# Building a Small Helical Binder Against a Bacteroidota Thioesterase-Domain Protein

Only one acidic side chain on the strands of this site faces the binder: a glutamate, set among threonines and greasy residues. In the starting design, a binder lysine forms a salt bridge with it. The target is a thioesterase domain-containing protein from Bacteroidota, and the binder is a 70-residue minibinder. All structures and outcomes here were computed by a structure prediction model, not measured, and real binding may differ.

Target sequence: MSETKKTRTFEWANPLETAEKAKAMSGYDFLNGILKGTISRPPIAAALEFNPLAVEEGKVTFEFEPQEYHYNPIGSVHGGVISTLLDTAMGCALHSKLPQGTAYTTLELKVNFTKAVTDRCGKMKAEGRIIHLGKSIALVEADLKDDQGKLYAHSVSTCMILKF

Starting binder sequence: GHFALGFSAKEVLAIRAAFNRVKQISDDLELVGDAVQEVIHEYRAAGKTDYTIEEFVEEAFKRYEELKSQ

Folding the sequences together gives this model.
Amino acid sequence: MSETKKTRTFEWANPLETAEKAKAMSGYDFLNGILKGTISRPPIAAALEFNPLAVEEGKVTFEFEPQEYHYNPIGSVHGGVISTLLDTAMGCALHSKLPQGTAYTTLELKVNFTKAVTDRCGKMKAEGRIIHLGKSIALVEADLKDDQGKLYAHSVSTCMILKF
Amino acid sequence: GHFALGFSAKEVLAIRAAFNRVKQISDDLELVGDAVQEVIHEYRAAGKTDYTIEEFVEEAFKRYEELKSQ
């Protein structure tokens, strides 16, 4: 019995080497390195196939094109994929404002799925932006939209700012 | 976005637990964050690694109350 299967190939760089580069840079410069291709994207971005499209201080946008390999069994992009994409956009938005020697960790994450995402959506943008940037705490949000500006998901996150 | 460069997994778990527990009694998230921030950096400065998550949370509550009273 023959079964037709689909294949996707991807590669990633050693994340520990990327982390060492990140330690020596501001967040803005690190993220621009990824945007320009001089620094390798994190392996999760390679696995799920999303890339930065624009990096501004406090606002970072990712490009994402839904594919069948992102699907849950009922034929739409898995909520976990969307959540990973938005979590990344939010963390990067915060990171873009942090100087060298400062990092962050996500304390909580909430995603609202407002419309099913399918491979018919075409290229989508996940835009993360800072709502509040304090001494210890940042509040960030993100949305996922198609090229017509229609909203498919919105998220919020609280992050701790940590000096290392 | 979620890796605290230079912090251990235990430290991150402690920070998250303390923040999410202490915020339940506060209307000032920055003050909660400051309390957790002070405890983790005090522990790191002292080289303190032998603590439970609950011990860390208890210290964060104490620090929050101290900061609030100032």

That glutamate is the target's Glu108, and its partner is the binder's Lys23. The binder's N-terminal loop runs past the target's Asp87, Tyr104 and Phe164. Its first helix covers the strand residues Thr105 to Glu108, along with Met160 and Leu162. Its second helix faces His132 and the polar loop Gly134 to Ser136. Each step below changed three binder residues at once and was judged against the incumbent, the best design so far.

## Step 1: Leu5Val, Leu29Met and Glu30Lys

These mutations touched the loop and helix 2. Predicted binding was much weaker, and the incumbent stayed. Leu5 had packed against the target's Ala19, Ala22, Lys23, Ala103 and Phe164, while Leu29 only grazed Ile137. Glu30 had hydrogen bonded to His132 and to the backbone of Lys135 and Ser136. The mutant was not placed reliably, so its new contacts cannot be read. Reversing the charge at position 30 beside the target's Lys135 may have hurt, but the three changes cannot be separated.

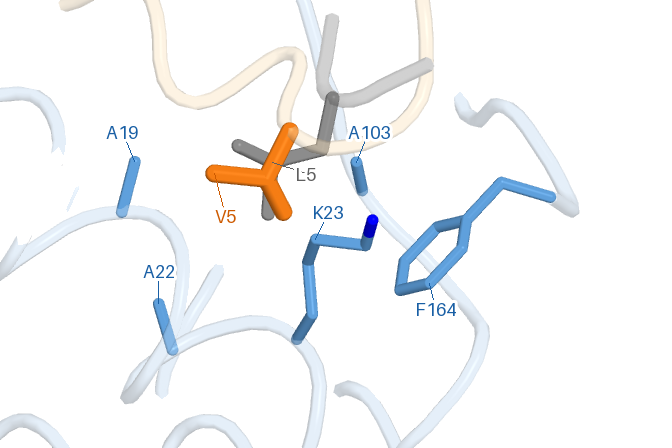
Close-up of Leu5Val, with the old side chain in gray, the new one in orange and the target's Ala19, Ala22, Lys23, Ala103 and Phe164 in blue. These views use one predicted model apiece and draw its polar contacts as dashes; the text counts only contacts that most of the models share.

## Step 2: Gly1Val, Leu5Ile and His41Asn

Two loop mutations were joined by one late in helix 2. Predicted binding was essentially unchanged, so the incumbent was kept. At position 1 the backbone hydrogen bonds to the target's Asp87 and Thr106 persisted, and the valine side chain added packing on Asp87 and Tyr104. Ile5 still packed on Ala22, Lys23 and Phe164 but lost Ala19 and Ala103. His41 had only brushed Lys163, and Asn41 made no lasting contact. Small gains and losses probably offset one another.

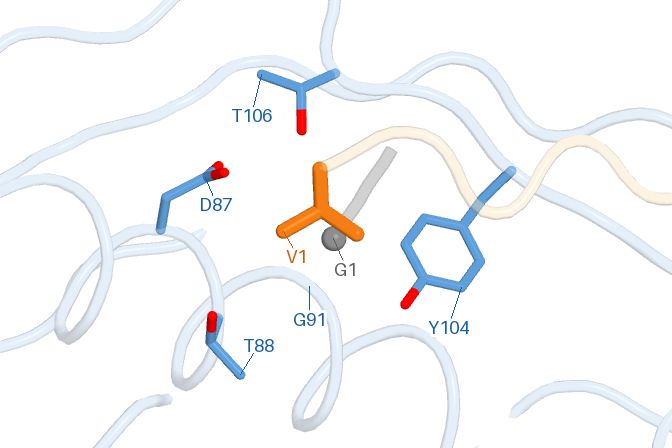
Close-up of Gly1Val beside the target's Asp87, Thr88, Gly91, Tyr104 and Thr106.

## Step 3: Val12Thr, Gly33Val and His41Glu

One mutation fell in helix 1 and two in helix 2. Predicted binding was weaker, and the incumbent stood. Val12 had packed on the target's Thr105, which Thr12 merely grazed. Val33 gained packing on Ser136, Ile137 and Met160, where the glycine had made only slight contact. Glu41 found no stable partner. Elsewhere, Phe7, Ile15 and Phe19 each lost a packing contact, with Phe19 giving up Ile137. The extra bulk at position 33 may have shifted the helices, at a cost greater than its own new packing.

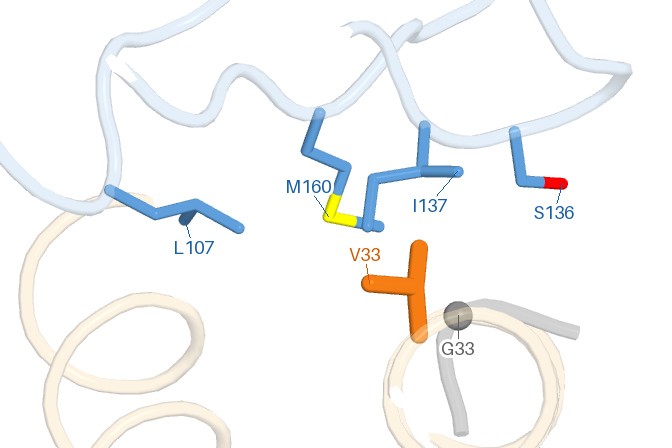
Close-up of Gly33Val beside the target's Leu107, Ser136, Ile137 and Met160.

## Step 4: His2Gln, Ala4Leu and Phe19Met

Two loop residues and one in helix 1 were replaced. Predicted binding was much weaker, leaving the incumbent in place. Phe19 had packed on the target's Leu107, Ile137 and Thr158, whereas His2 and Ala4 had made only light contact around Tyr104 and Thr105. The model gave no dependable placement for the mutant. Losing the broad aromatic ring at position 19 is a plausible cause, though the larger side chain at position 4 could also have contributed.

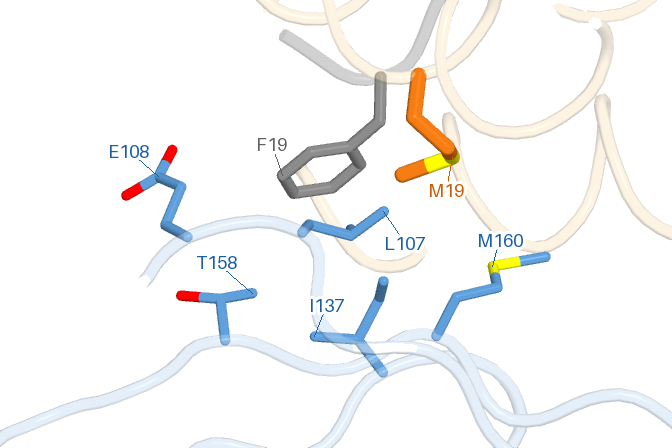
Close-up of Phe19Met beside the target's Leu107, Glu108, Ile137, Thr158 and Met160.

## Step 5: Gly1Ala, Phe19Met and Glu30Ala

This set spanned the loop and both helices. Predicted binding was again much weaker, and the incumbent remained. Before the change, the backbone of Gly1 bonded to the target's Asp87 and Thr106, Phe19 packed on Leu107, Ile137 and Thr158, and Glu30 bonded to His132 and the neighboring loop. None of the replacements could be placed with confidence. Alanine cannot make the side-chain hydrogen bonds of Glu30, and methionine lacks an aromatic ring; either loss could matter.

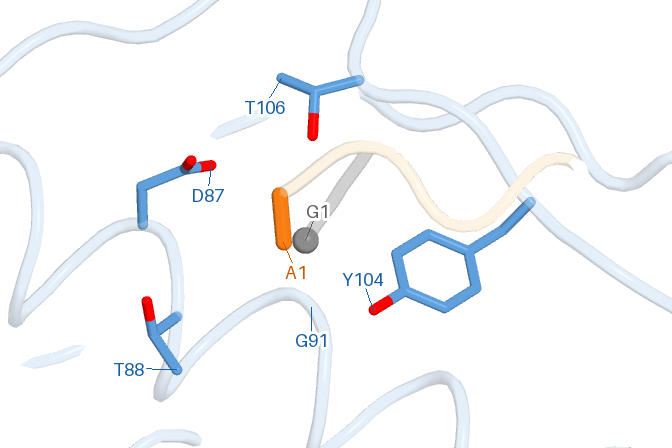
Close-up of Gly1Ala beside the target's Asp87, Thr88, Gly91, Tyr104 and Thr106.

## Step 6: Arg16Met, Asn20Met and Asp34Trp

Three polar residues became hydrophobic. Predicted binding was much weaker, so the incumbent held. Arg16 had hydrogen bonded to the target's Thr105 and to the backbone of Thr106 while packing on Leu107; Met16 kept only the packing. Asn20 had bonded to the backbone of Leu107, and Met20 instead packed on Glu108. At position 34 the aspartate's side-chain bond to Ser136 gave way to one from the tryptophan's backbone. The likely cost was unsatisfied polar groups along the strand.

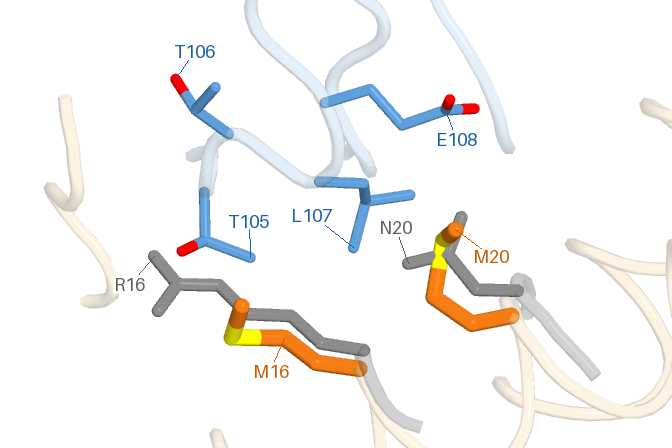
Close-up of Arg16Met and Asn20Met beside the target's Thr105, Thr106, Leu107 and Glu108.

## Step 7: Leu5Asn, Phe7Met and Asp34Leu

Two loop residues and one in helix 2 changed. Predicted binding was about level, and the incumbent was retained. Asn5 traded most of the leucine's packing for a hydrogen bond to the backbone of the target's Ala19, while still touching Lys23. Met7 kept Leu162, left Lys163 and Phe164, and moved onto Ala103, Tyr104 and Thr105. Leu34 reached Ser136 through its backbone, and Glu30 gained bonds to that same serine. These replacement contacts may explain why so much change cost so little.

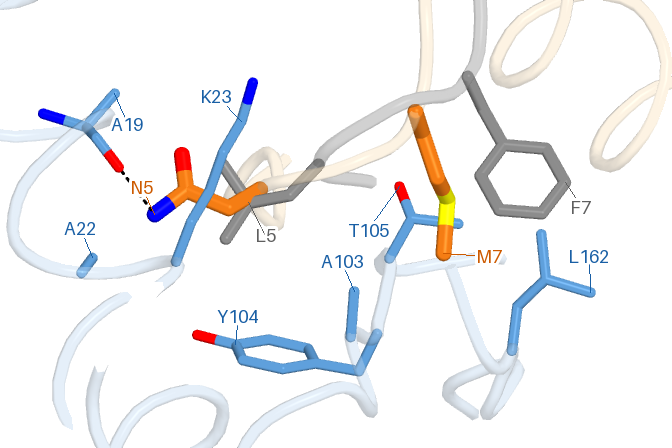
Close-up of Leu5Asn and Phe7Met beside the target's Ala19, Ala22, Lys23, Ala103, Tyr104, Thr105 and Leu162.

## Step 8: His2Ser, Phe7Trp and Asp34Asn

The loop took two mutations and helix 2 one. Predicted binding barely moved, and the incumbent stayed. Ser2 hydrogen bonded to the target's Thr105 and packed on it, where His2 had made only light contact. Trp7 held Leu162 and bonded to the backbone of Lys163, but lost its packing on Phe164. Asn34 preserved the hydrogen bond to Ser136. Ile15 let go of Leu162, which may have balanced the gains.

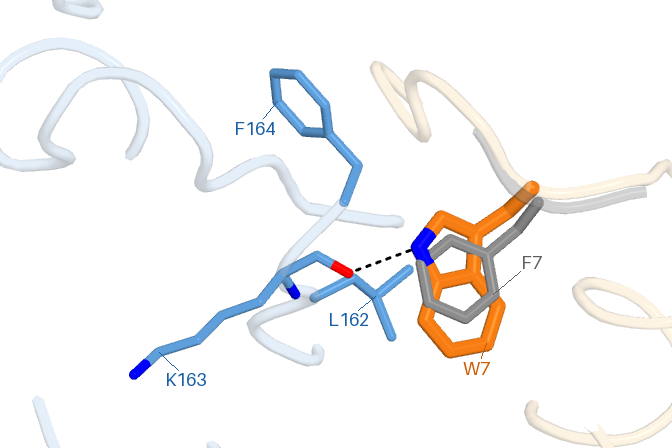
Close-up of Phe7Trp beside the target's Leu162, Lys163 and Phe164.

## Step 9: Leu5Pro, Asn20Gln and Gln37Arg

One mutation fell in the loop and one in each helix. Predicted binding was stronger, and this design became the incumbent. Pro5 packed only on the target's Lys23 and Phe164, less than the leucine had. Gln20 kept the bond to the backbone of Leu107 and added one to Glu108. Arg37 kept its bond to the backbone of Ile161 and packed on Ser136, despite lying near the like-charged Lys135. His41 also gained contacts with Leu162 and Lys163. The longer polar side chain at position 20 may have helped, but other packing was lost and the contacts do not settle which change mattered.

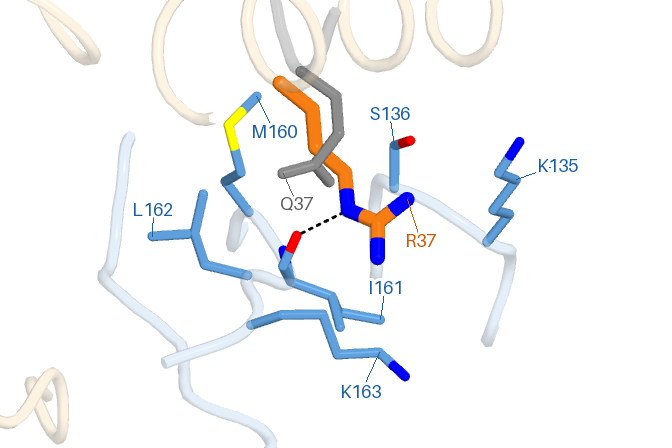
Close-up of Gln37Arg beside the target's Lys135, Ser136, Met160, Ile161, Leu162 and Lys163.

## Step 10: Phe3Val, Pro5Arg and Glu30Met

From the new incumbent, two loop residues and one in helix 2 were changed. Predicted binding was weaker, so the incumbent stayed. Phe3 had packed on the target's Ala22, His95, Tyr104 and Phe164; Val3 kept only Tyr104, along with the backbone pairing there. Arg5 left Lys23 and Phe164 for Ala19. Met30 exchanged the hydrogen bond to His132 for packing on His132 and Ile137. The smaller side chain at position 3 probably left part of its pocket unfilled.

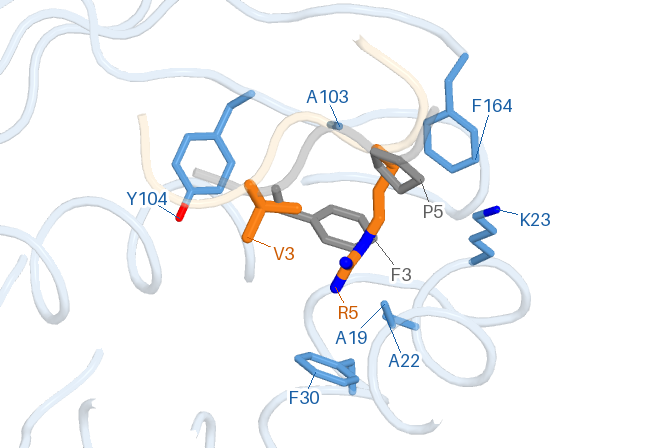
Close-up of Phe3Val and Pro5Arg beside the target's Ala19, Ala22, Lys23, Phe30, Ala103, Tyr104 and Phe164.

## Step 11: Ile15Glu, Glu30Asp and Val36Phe

One mutation was in helix 1 and two were in helix 2. Predicted binding was much weaker, and the incumbent was unchanged. Ile15 had packed on the target's Leu162 and Val36 on Met160, while Glu30 bonded to His132. The mutant's placement was too uncertain to show what replaced them. A charged glutamate facing greasy Leu162 is a likely problem, although the shorter acid and the bulky phenylalanine may have added to it.

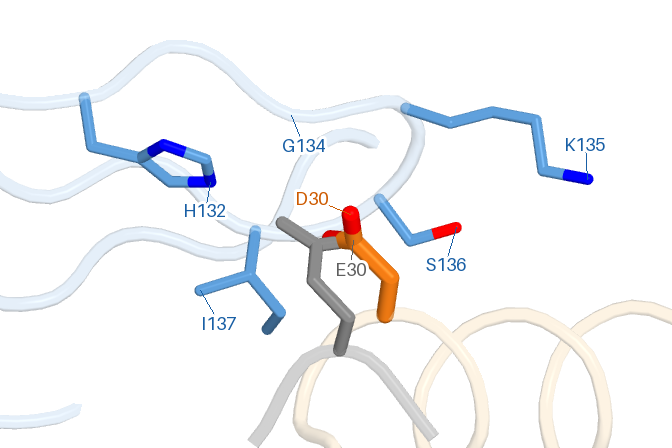
Close-up of Glu30Asp beside the target's His132, Gly134, Lys135, Ser136 and Ile137.

## Step 12: Ile15Leu, Phe19Met and Asp34Ser

Two neighboring turns of helix 1 and one site in helix 2 were altered. Predicted binding was much weaker, and the incumbent survived. Leu15 held the target's Leu162 and added Met160. Met19 kept Leu107 and picked up Met160, but lost Ile137 and Thr158. Ser34 only grazed Ser136, to which Asp34 had hydrogen bonded. Gln20 also lost its bond to the backbone of Leu107. The flexible methionine probably covered the site less well than the phenylalanine ring.

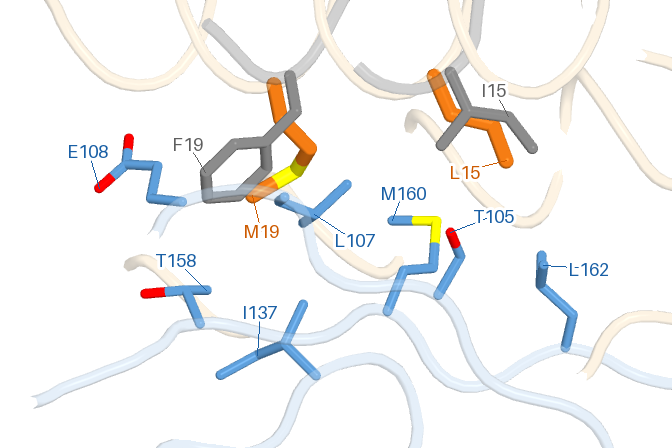
Close-up of Phe19Met and Ile15Leu beside the target's Thr105, Leu107, Glu108, Ile137, Thr158, Met160 and Leu162.

## Step 13: Gly33Arg, Val36Thr and Ile40Leu

All three mutations lay in helix 2. Predicted binding was much weaker, and the incumbent stood. Gly33 had sat lightly against the target's Ser136, Ile137 and Met160, Val36 had packed on Met160, and Ile40 had skimmed Leu162. No trustworthy placement emerged for the mutant. A long, charged arginine where a glycine had fitted closely may have pushed the helix away.

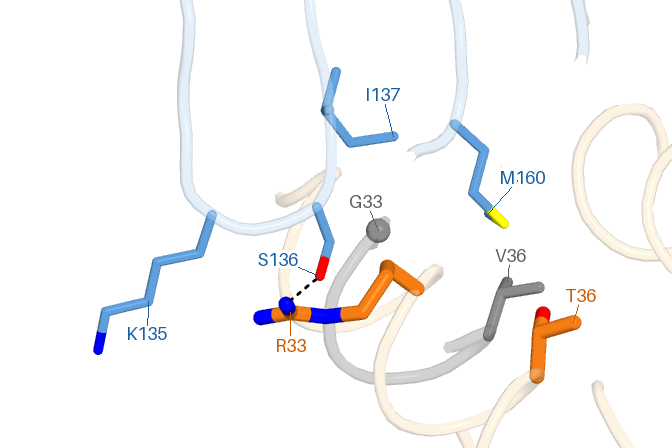
Close-up of Gly33Arg and Val36Thr beside the target's Lys135, Ser136, Ile137 and Met160.

## Step 14: Gly1Thr, Phe19Thr and His41Glu

The loop and both helices each took one mutation. Predicted binding was much weaker, and the incumbent was kept. Thr1 retained the backbone bonds to the target's Asp87 and Thr106 and added packing on Asp87. Thr19 kept only Leu107 from the phenylalanine's set. Glu41 barely reached Lys163, whereas His41 had packed on Leu162 and Lys163 and bonded to the latter's backbone. The small, polar threonine at position 19 is the likeliest weak point, since it gave up most of the greasy contact.

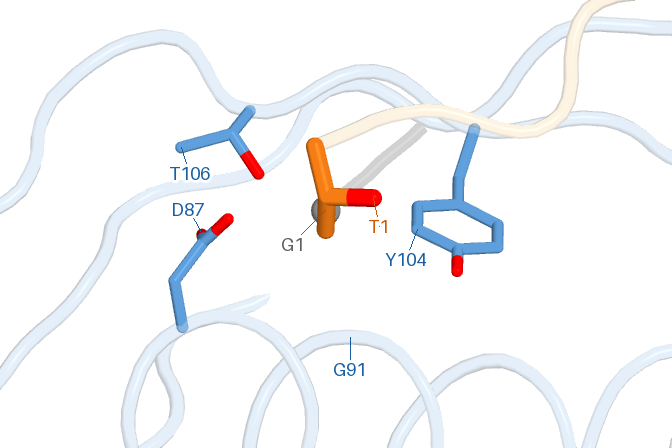
Close-up of Gly1Thr beside the target's Asp87, Gly91, Tyr104 and Thr106.

## Step 15: Phe7Ile, Leu29Val and Glu30Met

One loop residue and two adjacent helix 2 residues became different hydrophobics. Predicted binding was nearly the same, and the incumbent remained. Ile7 held the target's Leu162 but lost Phe164. Val29 grazed Ile137 just as Leu29 had. Met30 gave up the hydrogen bond to His132 and packed on His132, Ile137 and Leu139. That greasy packing may have compensated for the lost bond.

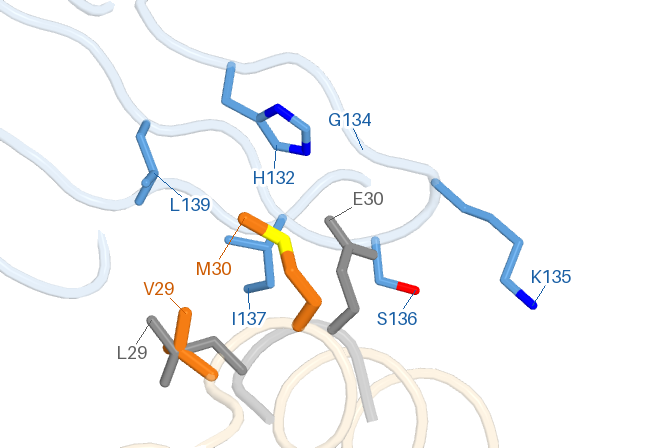
Close-up of Glu30Met and Leu29Val beside the target's His132, Gly134, Lys135, Ser136, Ile137 and Leu139.

## Step 16: Phe3Met, Arg16Ile and Glu30Ala

A loop residue and one in each helix were changed. Predicted binding was weaker, so the incumbent continued. Met3 kept the backbone pairing and packing at the target's Tyr104 but lost Ala22, His95 and Phe164. Ile16 retained Leu107 without the hydrogen bonds to Thr105 and the backbone of Thr106. Ala30 made no steady contact in place of the bond to His132. Losing polar partners at two positions probably contributed.

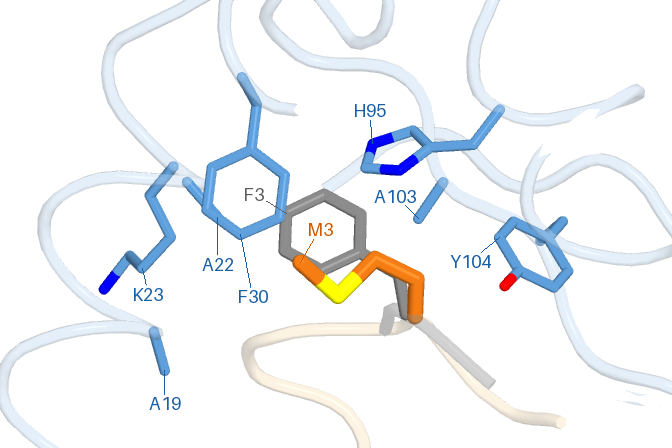
Close-up of Phe3Met beside the target's Ala19, Ala22, Lys23, Phe30, His95, Ala103 and Tyr104.

## Step 17: His2Asn, Phe3Ile and Ala4Val

Three consecutive loop residues were replaced. Predicted binding was weaker, and the incumbent held. Asn2 only skimmed the target's Tyr104 and Thr105, whereas His2 had hydrogen bonded to Thr105 in this incumbent. Ile3 barely met Tyr104 and lost the backbone pairing. Val4 gained packing on Tyr104 and Thr105, and Arg16 lost its bond to Thr105. The aliphatic side chain at position 3 was probably too small to replace the aromatic ring.

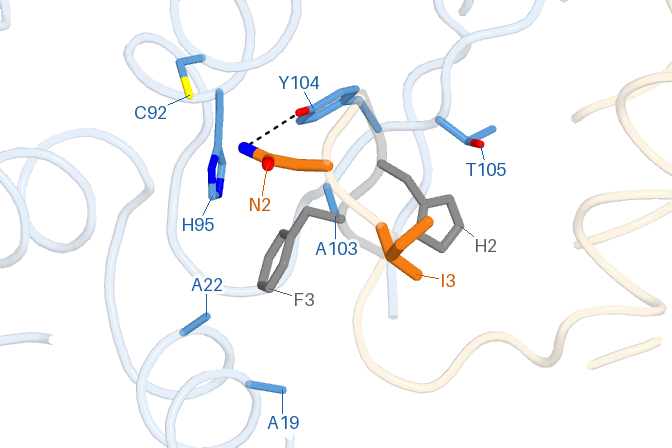
Close-up of Phe3Ile and His2Asn beside the target's Ala19, Ala22, Cys92, His95, Ala103, Tyr104 and Thr105.

## Step 18: Gly1Met, Arg16Leu and Glu30Gln

Again the loop and both helices took one mutation each. Predicted binding was much weaker, and the incumbent stayed. Met1 preserved the backbone bonds to the target's Asp87 and Thr106 and packed on Asp87, Thr88 and Tyr104. Leu16 kept Leu107 but none of the arginine's hydrogen bonds. Gln30 swapped the bond to His132 for packing on Gly134 and Ser136. More packing at position 1 evidently did not make up for the other changes, and the lost arginine bonds are a likely part of the cost.

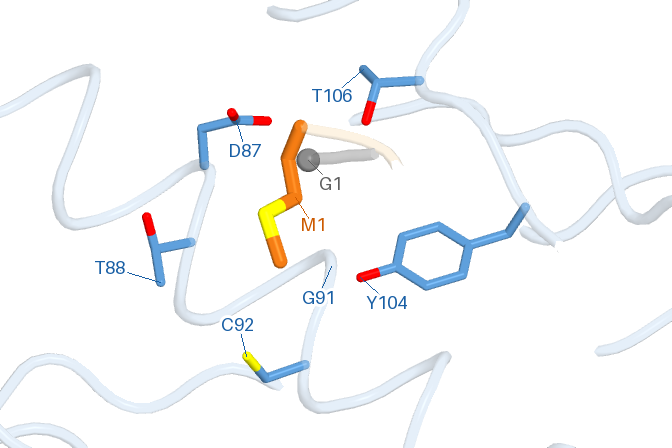
Close-up of Gly1Met beside the target's Asp87, Thr88, Gly91, Cys92, Tyr104 and Thr106.

## Step 19: His2Ser, Phe7Tyr and Leu29Lys

Two loop mutations came with one in helix 2. Predicted binding was stronger, and this design took over as the incumbent. Ser2 kept the hydrogen bond to the target's Thr105 and added packing on it. Tyr7 held Leu162 and Phe164 and gained a bond to the backbone of Lys163. Lys29 grazed Ile137 much as Leu29 had. Tyrosine combines an aromatic ring with a polar hydroxyl, which may suit this mixed surface, though the gain cannot be assigned to one mutation.

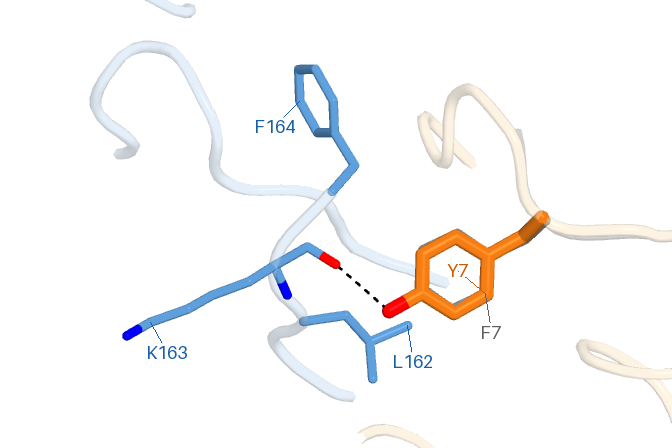
Close-up of Phe7Tyr beside the target's Leu162, Lys163 and Phe164.

## The best design

The step 19 design finished as the overall best, with predicted binding much stronger than the start. It carries His2Ser, Leu5Pro, Phe7Tyr, Asn20Gln, Leu29Lys and Gln37Arg.

Final binder sequence: GSFAPGYSAKEVLAIRAAFQRVKQISDDKELVGDAVREVIHEYRAAGKTDYTIEEFVEEAFKRYEELKSQ

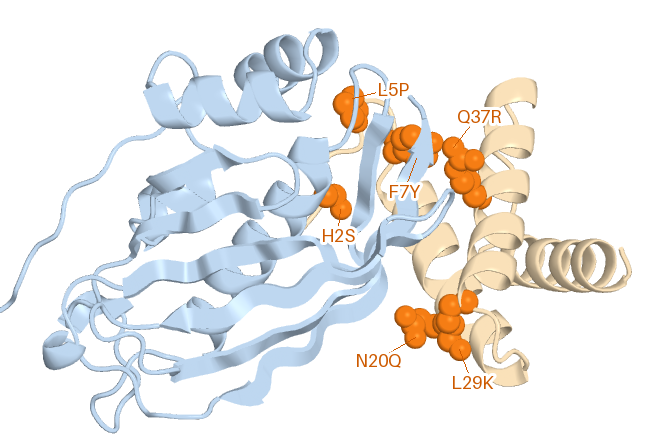
The whole final complex, with the target in pale blue, the binder in pale orange and the side chains that differ from the start as orange spheres.

## What this target wants from a binder

Every step changed three residues, so these lessons are what the predictions favor, not proven effects of single mutations.

The clearest preference is for an aromatic ring at binder position 19, over the target's Leu107, Ile137 and Thr158. Methionine and threonine there always accompanied much weaker predicted binding. Phenylalanine at position 3 also looks valuable beside Ala22, His95, Tyr104 and Phe164, as valine, methionine and isoleucine all came with weaker predictions.

Position 16 favors arginine, which can pack on Leu107 and hydrogen bond at Thr105 and Thr106. Every hydrophobic replacement lost those bonds in a weaker design. Position 20 favors a polar side chain that reaches the backbone of Leu107, and glutamine appeared in the improved designs. Lys23 kept its salt bridge with Glu108 in the best design, but it was never varied.

Other positions were more forgiving. Position 7 accepted several hydrophobic residues, with tyrosine in the best design. Position 5 tolerated isoleucine and asparagine, and proline arrived with a gain. Glu30 bonds to His132 and is a sensible default, yet methionine was neutral in one combination and part of a weaker design in another. Asp34 could become asparagine or leucine without a clear loss, but serine and tryptophan came in much weaker sets.

It seems wise to avoid bulk at Gly33, a negative charge at position 15 against Leu162, and glutamate at position 41, which never gained a firm contact. Added packing alone is a poor guide: side chains at position 1 gained contacts without any predicted improvement. The predictions favor aromatic cover over the greasy patches, combined with polar side chains that satisfy the strand between them.